An arginine juts from one of the target's helices, and the starting binder rings it with acidic side chains. The target is an HTH merR-type domain-containing protein from Arenimonas, possibly just one domain of it, and the binder is an 89-residue minibinder. All structures and binding effects here are inferred by computation, not observed.

Target: MNIGKVSKLTGLSARMIRHYEAQGILHSPRRRESGHRDYGAEEIRTLRFIRNARDLGFRIADIGRLIELSRLGPCGSTAIEALVAERLRELRRQEDEIQANRRRLEHLLQMPPPATPGCALVGLLAGELVPA

Starting binder: NEDLAEEFQMQTLMALDGLDDYIERRGVRDRRFRRDHRRKVRRLERRAARFRADVKNNGGIVSRRHLRQIRDIARDTRRLARDVRRALQ

The predicted pose of the binder on its target:
């Protein structure tokens, strides 16, 4: 399968596919007699794994580690779990931050209007106003 | 820090992909615009690759010079994005 079809199938641009090959994250595919890269099922599975891991927010270096660890079979499972747990902790921190910001904005909208109109919101965001 | 350089190069390439996709979806036919855009994209690709290689050759340590490279590549990528959007409005 050529790079153009693989790009459509995986949702990764040809630029990104070649970059993953250059980084060693994707093993270089076989060449056809024409000299074109011939992507097989293993390469497509790897590219789909890379795309899904990027969508979950893994850094490229961690994706490379996950791929290498997955090739170890059961021996790599503890290390894979550790990488997943680290990403999960990061997601939980991001969720807490989003919720805290939501609550701060909800609180702001519930505050009584200031006696002097104008820059009250800017002052509150800068920490200059004390709510009554 | 070698991980930082790898991620920065990746994010730069993804941003450039987004611009190429935007231009393709808009059906731009202006050959001068497309040629100039491709030249700017290739230059940014090379700069990002050189940045990553320079950090690797510096033992994975990001120096002040490398921080300037990050700032300049990011700025020029944003400028390219603005120029593309402005040209297609």
């Amino acid at each position: 399968m050529n790079i153009g079809k693989v790009s459509k199938l995986t949702g990764l641009s040809a630029r990104m596919i070649r970059h993953y090959e250059a980084q060693g994250i994707l093993h270089s595919p076989r060449r056809r007699e024409s000299g074109h890269r011939d992507y097989g099922a293993e390469e497509i599975r790897t590219l789909r794994f890379i795309r899904n891991a990027r969508d979950l927010g893994f850094r490229i270096a961690d994706i490379g580690r996950l791929i290498e660890l997955s090739r170890l079979g059961p021996c790599g499972s503890t290390a894979i779990e550790a990488l997943v747990a680290e990403r999960l902790r990061e997601l939980r921190r991001q969720e807490d931050e989003i919720q805290a910001n939501r609550r701060r904005l909800e609180h702001l909208l519930q505050m009584p209007p200031p006696a002097t109109p104008g820059c009250a919101l800017v002052g509150l965001l800068a920490g200059e106003l004390v709510p009554a | 820090n070698e991980d930082l350089a790898e991620e920065f190069q990746m994010q730069t390439l993804m941003a450039l992909d987004g611009l190429d996709d935007y231009i393709e979806r808009r059906g731009v036919r202006d050959r001068r615009f497309r040629r100039d855009h491709r030249r700017k994209v290739r230059r940014l690709e090379r700069r990002a690759a050189r940045f990553r290689a320079d950090v690797k050759n510096n033992g994975g340590i990001v120096s002040r010079r490398h921080l300037r490279q990050i700032r300049d590549i990011a700025r020029d990528t944003r400028r390219l994005a603005r120029d593309v959007r402005r040209a297609l409005q």

That arginine is the target's Arg15, salt-bridged to the binder's Asp17, Asp20 and Glu45. The binder's first helix runs on across the target's Met16, His19 and Tyr20 toward Ile60. Every substitution is made in the binder, and each mutant is compared with the parent, the best design so far.

Arg52, on the binder's second helix, hydrogen-bonds to the target's Gln23. Is binding lost with Arg52Lys? No, it is predicted to hold, and the parent stays. Lysine makes the same hydrogen bond, so either donor seems adequate. Elsewhere, the salt bridge from the binder's Asp3 to the target's Arg65 drops out.

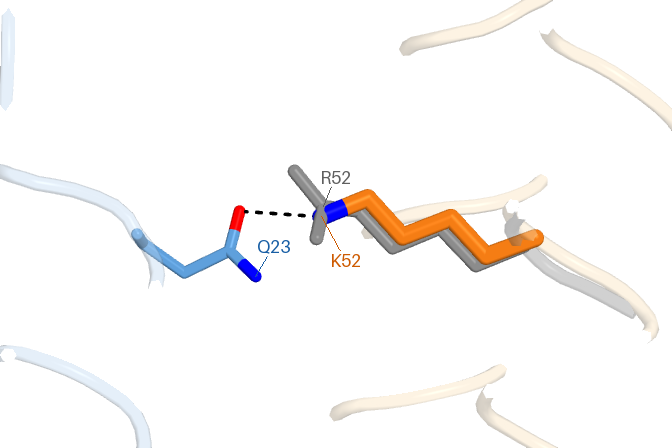
Arg52Lys near the target's Gln23, with the old side chain gray, the new one orange and target residues blue. Throughout, dashed lines are the polar contacts of just the one model drawn; the text goes by what most predictions agree on, which may be fewer bonds.

Met14, on the first helix, rests against the target's Met16. How does Met14Trp stack up against the parent? Behind it in predicted binding. No reliable pose emerges, perhaps because a rigid indole cannot settle where a flexible methionine does.

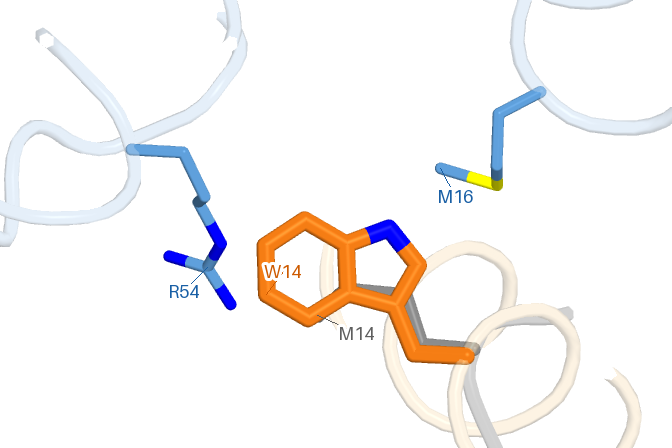
Met14Trp with the target's Met16 and Arg54.

Leu16, also on the first helix, only grazes the target's Arg15. Would you keep Leu16Val or drop it? Keep it; predicted binding improves, and this becomes the parent. Valine packs against Arg15, while the binder's Asp17 stops packing there but keeps its salt bridge. The compact side chain may fit better beside the arginine.

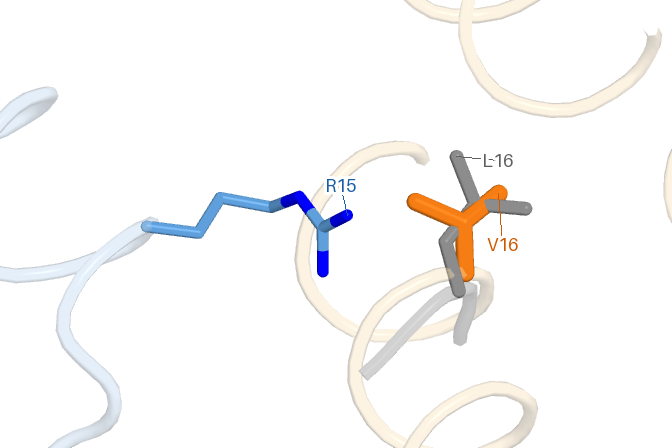
Leu16Val beside the target's Arg15.

Glu6, early in the first helix, brushes the target's Gln23, Ile60 and Ala61. Is binding preserved in the Glu6Ala mutant? Preserved and improved, by prediction, so Ala6 is carried forward. Alanine only skims Ile60, and no new contact explains the gain. Removing a poorly paired charge, or stabilizing the helix, might account for it.

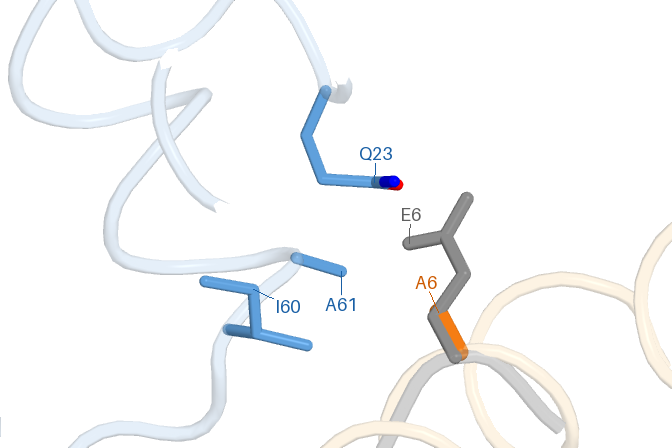
Glu6Ala with the target's Gln23, Ile60 and Ala61.

Leu13, midway along the first helix, lies against the target's Met16 and His19. Is Leu13Ala likely to gain or lose affinity? It is predicted to lose, and is set aside. Alanine reaches both residues, and the binder's Gln9 and Asp17 pick up contacts, but a methyl group probably buries too little surface to replace leucine.

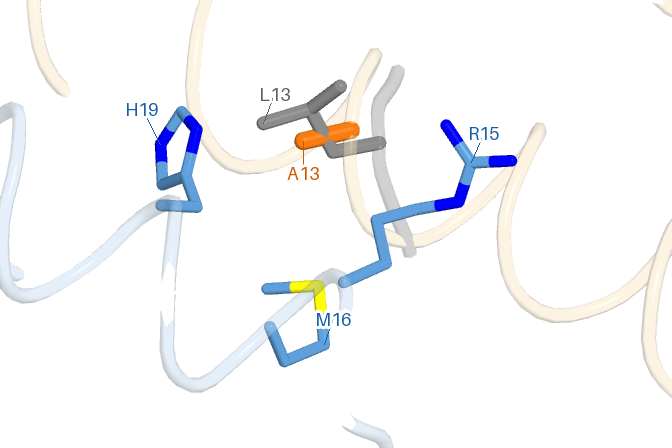
Leu13Ala with the target's Arg15, Met16 and His19.

The binder's Glu7 packs against the target's Arg59 and hydrogen-bonds to the backbone of Ile60. Does Glu7Leu help, hurt or do neither? It hurts predicted binding badly, leaving no dependable pose. Leucine cannot accept a hydrogen bond, which may deprive this end of the helix of its anchor.

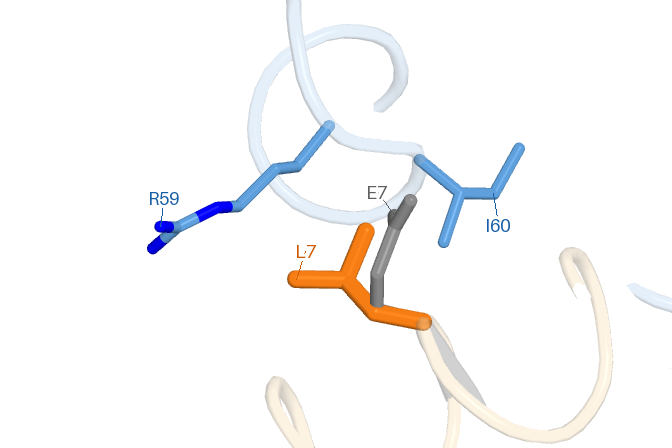
Glu7Leu laid onto the parent's pose, with the target's Arg59 and Ile60.

The parent's Val16 sits against the target's Arg15. Is binding lost with Val16Met? Yes, predicted binding declines, and valine stays. Methionine hardly reaches Arg15, although the binder's Leu13 now packs there. Like the original leucine, it may be too long to fit neatly.

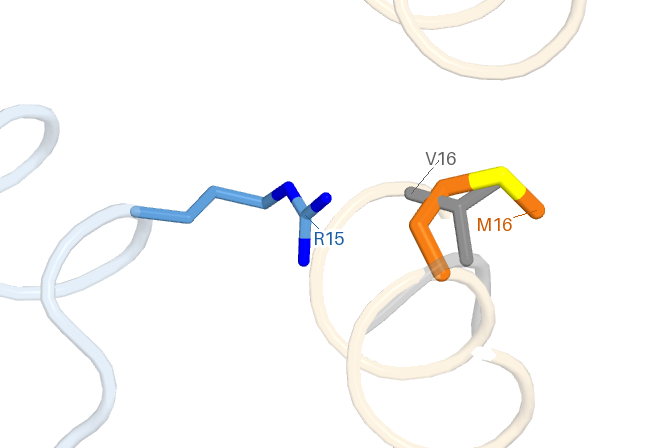
Val16Met beside the target's Arg15.

With the binder's Leu13 still on the target's Met16 and His19, how does Leu13Trp compare with the parent? It falls behind in predicted binding. Tryptophan packs on His19 and Gln23 but leaves Met16. New hydrogen bonds form nearby, yet the binder's Gln9, Met10 and Val16 each lose packing, suggesting that the large ring unsettles its neighbors.

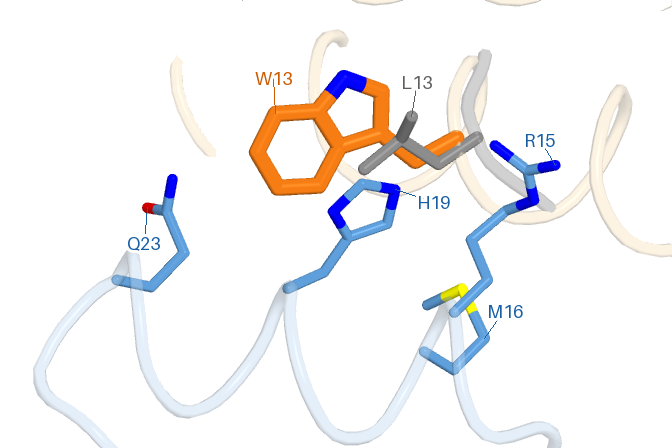
Leu13Trp with the target's Arg15, Met16, His19 and Gln23.

Would you keep or drop Leu13Arg, which replaces the same leucine on the target's Met16 and His19? Drop it; predicted binding suffers greatly, and the complex has no trustworthy pose. A positive charge probably sits poorly on this partly nonpolar patch, close to the target's Arg15 and Arg18.

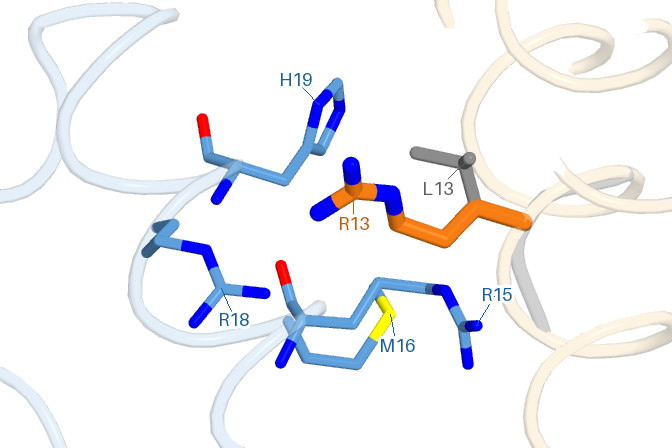
Leu13Arg laid onto the parent's pose, with the target's Arg15, Met16, Arg18 and His19.

The binder's Asp17 hydrogen-bonds to the target's Ser13, in a loop, and forms a salt bridge with Arg15. Is binding preserved with Asp17Tyr? No, it is predicted to fall sharply, with no convincing pose. A small carboxylate serves both partners at once, which a bulky, uncharged ring is unlikely to manage.

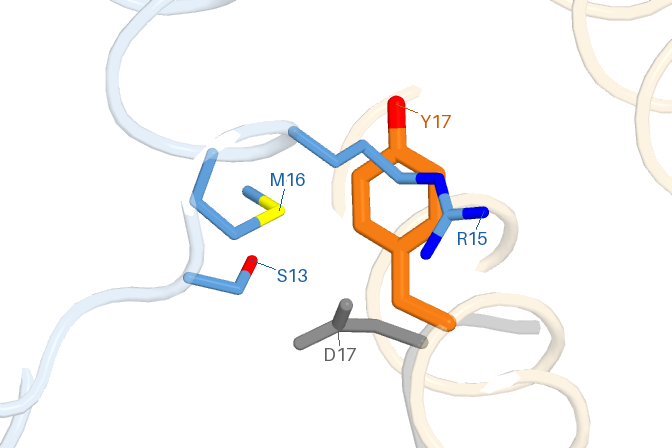
Asp17Tyr laid onto the parent's pose, with the target's Ser13, Arg15 and Met16.

Leu13Asn puts an amide where the binder's leucine meets the target's Met16 and His19. Should affinity rise or fall? It is expected to fall steeply, and the binder's placement becomes uncertain. Asparagine is near leucine in size, so its polarity, and perhaps its weaker taste for helices, is the likely trouble.

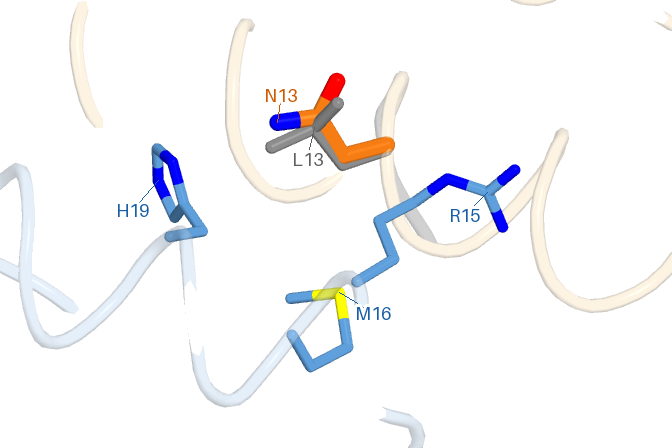
Leu13Asn laid onto the parent's pose, with the target's Arg15, Met16 and His19.

Asp3, at the start of the first helix, touches the target's Ala61 and pairs with Arg65. Is Asp3Ser helpful, harmful or neutral? Harmful to predicted binding, so aspartate stays. Serine scarcely meets Ala61 and makes no salt bridge. The missing charge may matter, though Arg52Lys loses that bridge without evident cost.

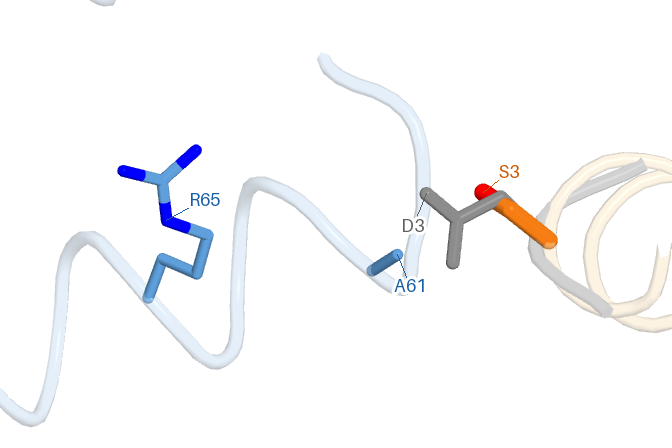
Asp3Ser with the target's Ala61 and Arg65.

The parent's Met10 nestles among the target's Met16, Tyr20, Arg54 and Ile60. Is binding lost with Met10Tyr? No, a large gain is predicted, and this mutant becomes the parent. Tyrosine keeps all those partners and adds a hydrogen bond to Tyr20, although the binder's Val16 stops packing on Arg15. The ring probably fills the pocket more fully while its hydroxyl finds a polar partner.

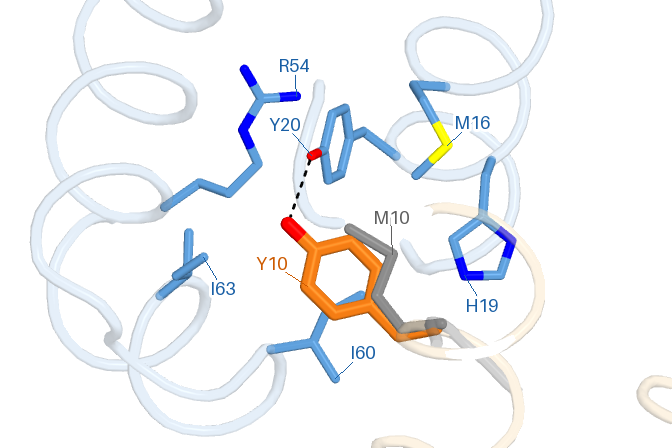
Met10Tyr with the target's Met16, His19, Tyr20, Arg54, Ile60 and Ile63.

The binder's Gln9 leans on the target's His19. Where does Gln9Leu stand against the parent? Behind it in predicted binding. Leucine still packs on His19, and the binder's Val16 regains Arg15, so the contacts do not explain the decline.

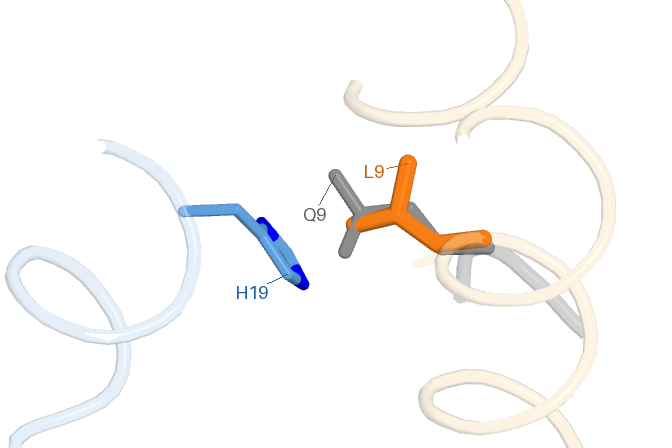
Gln9Leu beside the target's His19.

Glu7Trp replaces the binder's glutamate that meets the target's Arg59 and the Ile60 backbone. Is it one to keep or drop? Drop it; predicted binding suffers heavily. Tryptophan finds no lasting contact. The binder's Tyr10 and Val16 gain packing, but Asp3 loses its salt bridge and Gln9 leaves the target's His19. As with leucine, the absent carboxylate is the likely cause.

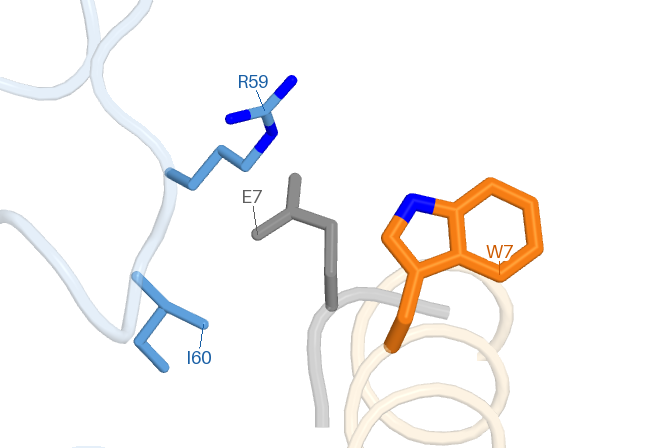
Glu7Trp with the target's Arg59 and Ile60.

The parent's Tyr10 packs among the target's Met16, Tyr20, Arg54 and Ile60 and hydrogen-bonds to Tyr20. Does binding survive Tyr10Lys? No, it is predicted to be far weaker, and no credible pose results. Lysine would presumably bury a positive charge in a largely nonpolar pocket next to Arg54.

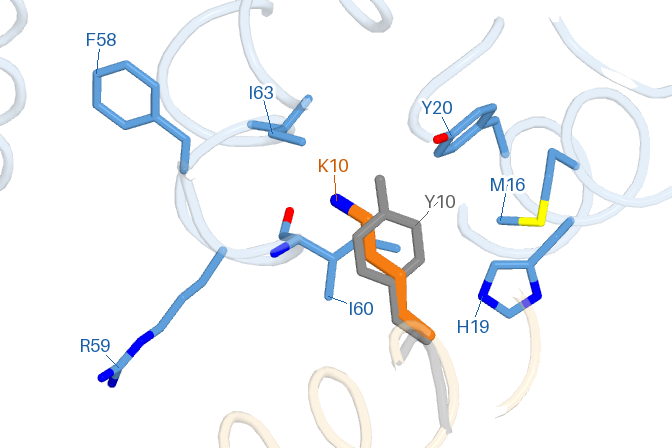
Tyr10Lys laid onto the parent's pose, with the target's Met16, His19, Tyr20, Phe58, Arg59, Ile60 and Ile63.

Tyr10Ile places a branched hydrocarbon at the same spot, where tyrosine packs and bonds to the target's Tyr20. Is it likely to gain or lose affinity? A large loss is predicted. Isoleucine touches the target's Met16, His19, Tyr20 and Ile60, but lacks the hydrogen bond and the reach to Arg54. The binder's Met14 also leaves Arg54, though Glu7 pairs with it and Leu13 and Val16 gain packing on Arg15. Being nonpolar is apparently not enough here.

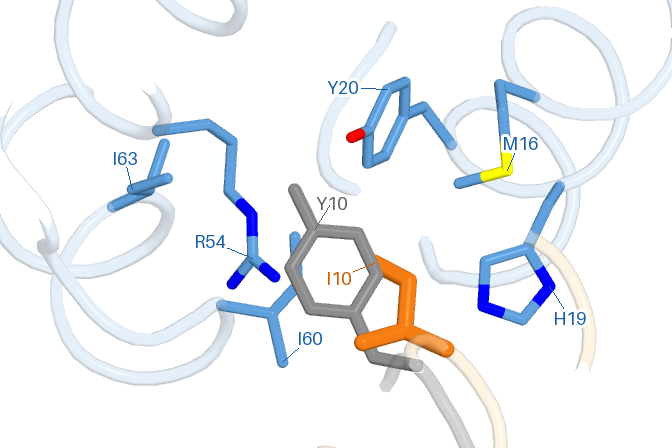
Tyr10Ile with the target's Met16, His19, Tyr20, Arg54, Ile60 and Ile63.

The binder's Arg52 still hydrogen-bonds to the target's Gln23. Does Arg52Ala help, hurt or make no difference? It is neutral for predicted binding, and the parent stays. Alanine has no persistent contact with the target, suggesting that this bond contributes little.

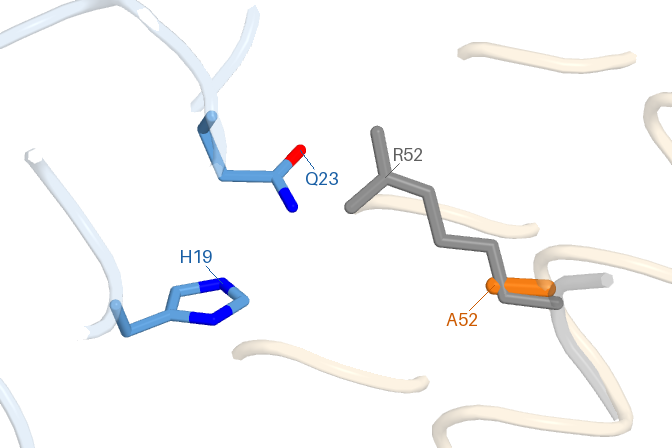
Arg52Ala with the target's His19 and Gln23.

The best design is Glu6Ala + Met10Tyr + Leu16Val. It is predicted to bind far better than the start, and its interface is modelled with confidence.

Final binder: NEDLAAEFQYQTLMAVDGLDDYIERRGVRDRRFRRDHRRKVRRLERRAARFRADVKNNGGIVSRRHLRQIRDIARDTRRLARDVRRALQ

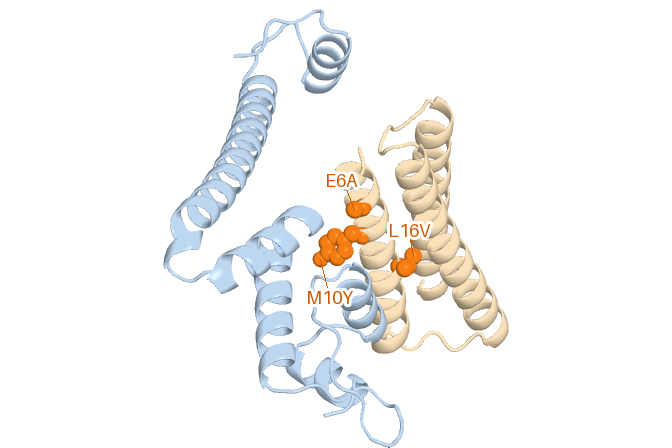
The whole final complex, with the target pale blue, the binder pale orange and the side chains that differ from the start as orange spheres.

Against this target, the predictions favor a helix with a nonpolar middle and acidic anchors on either side. Binder position 10 prefers tyrosine, which packs among the target's Met16, Tyr20, Arg54 and Ile60 and hydrogen-bonds to Tyr20. Position 13 prefers a medium-sized nonpolar leucine on the target's Met16 and His19. The anchors are the binder's Glu7, at the target's Arg59 and Ile60 backbone, and Asp17, at Ser13 and Arg15. The binder's Asp20 and Glu45 also pair with Arg15 but are untested.

Around this core, the predictions favor aspartate at binder position 3, alanine at 6, glutamine at 9, methionine at 14 and valine at 16, while position 52 is tolerant. They argue against trading the anchors for nonpolar or aromatic side chains, placing positive charge at 10 or 13, using isoleucine at 10 or alanine or asparagine at 13, and crowding 13 or 14 with tryptophan.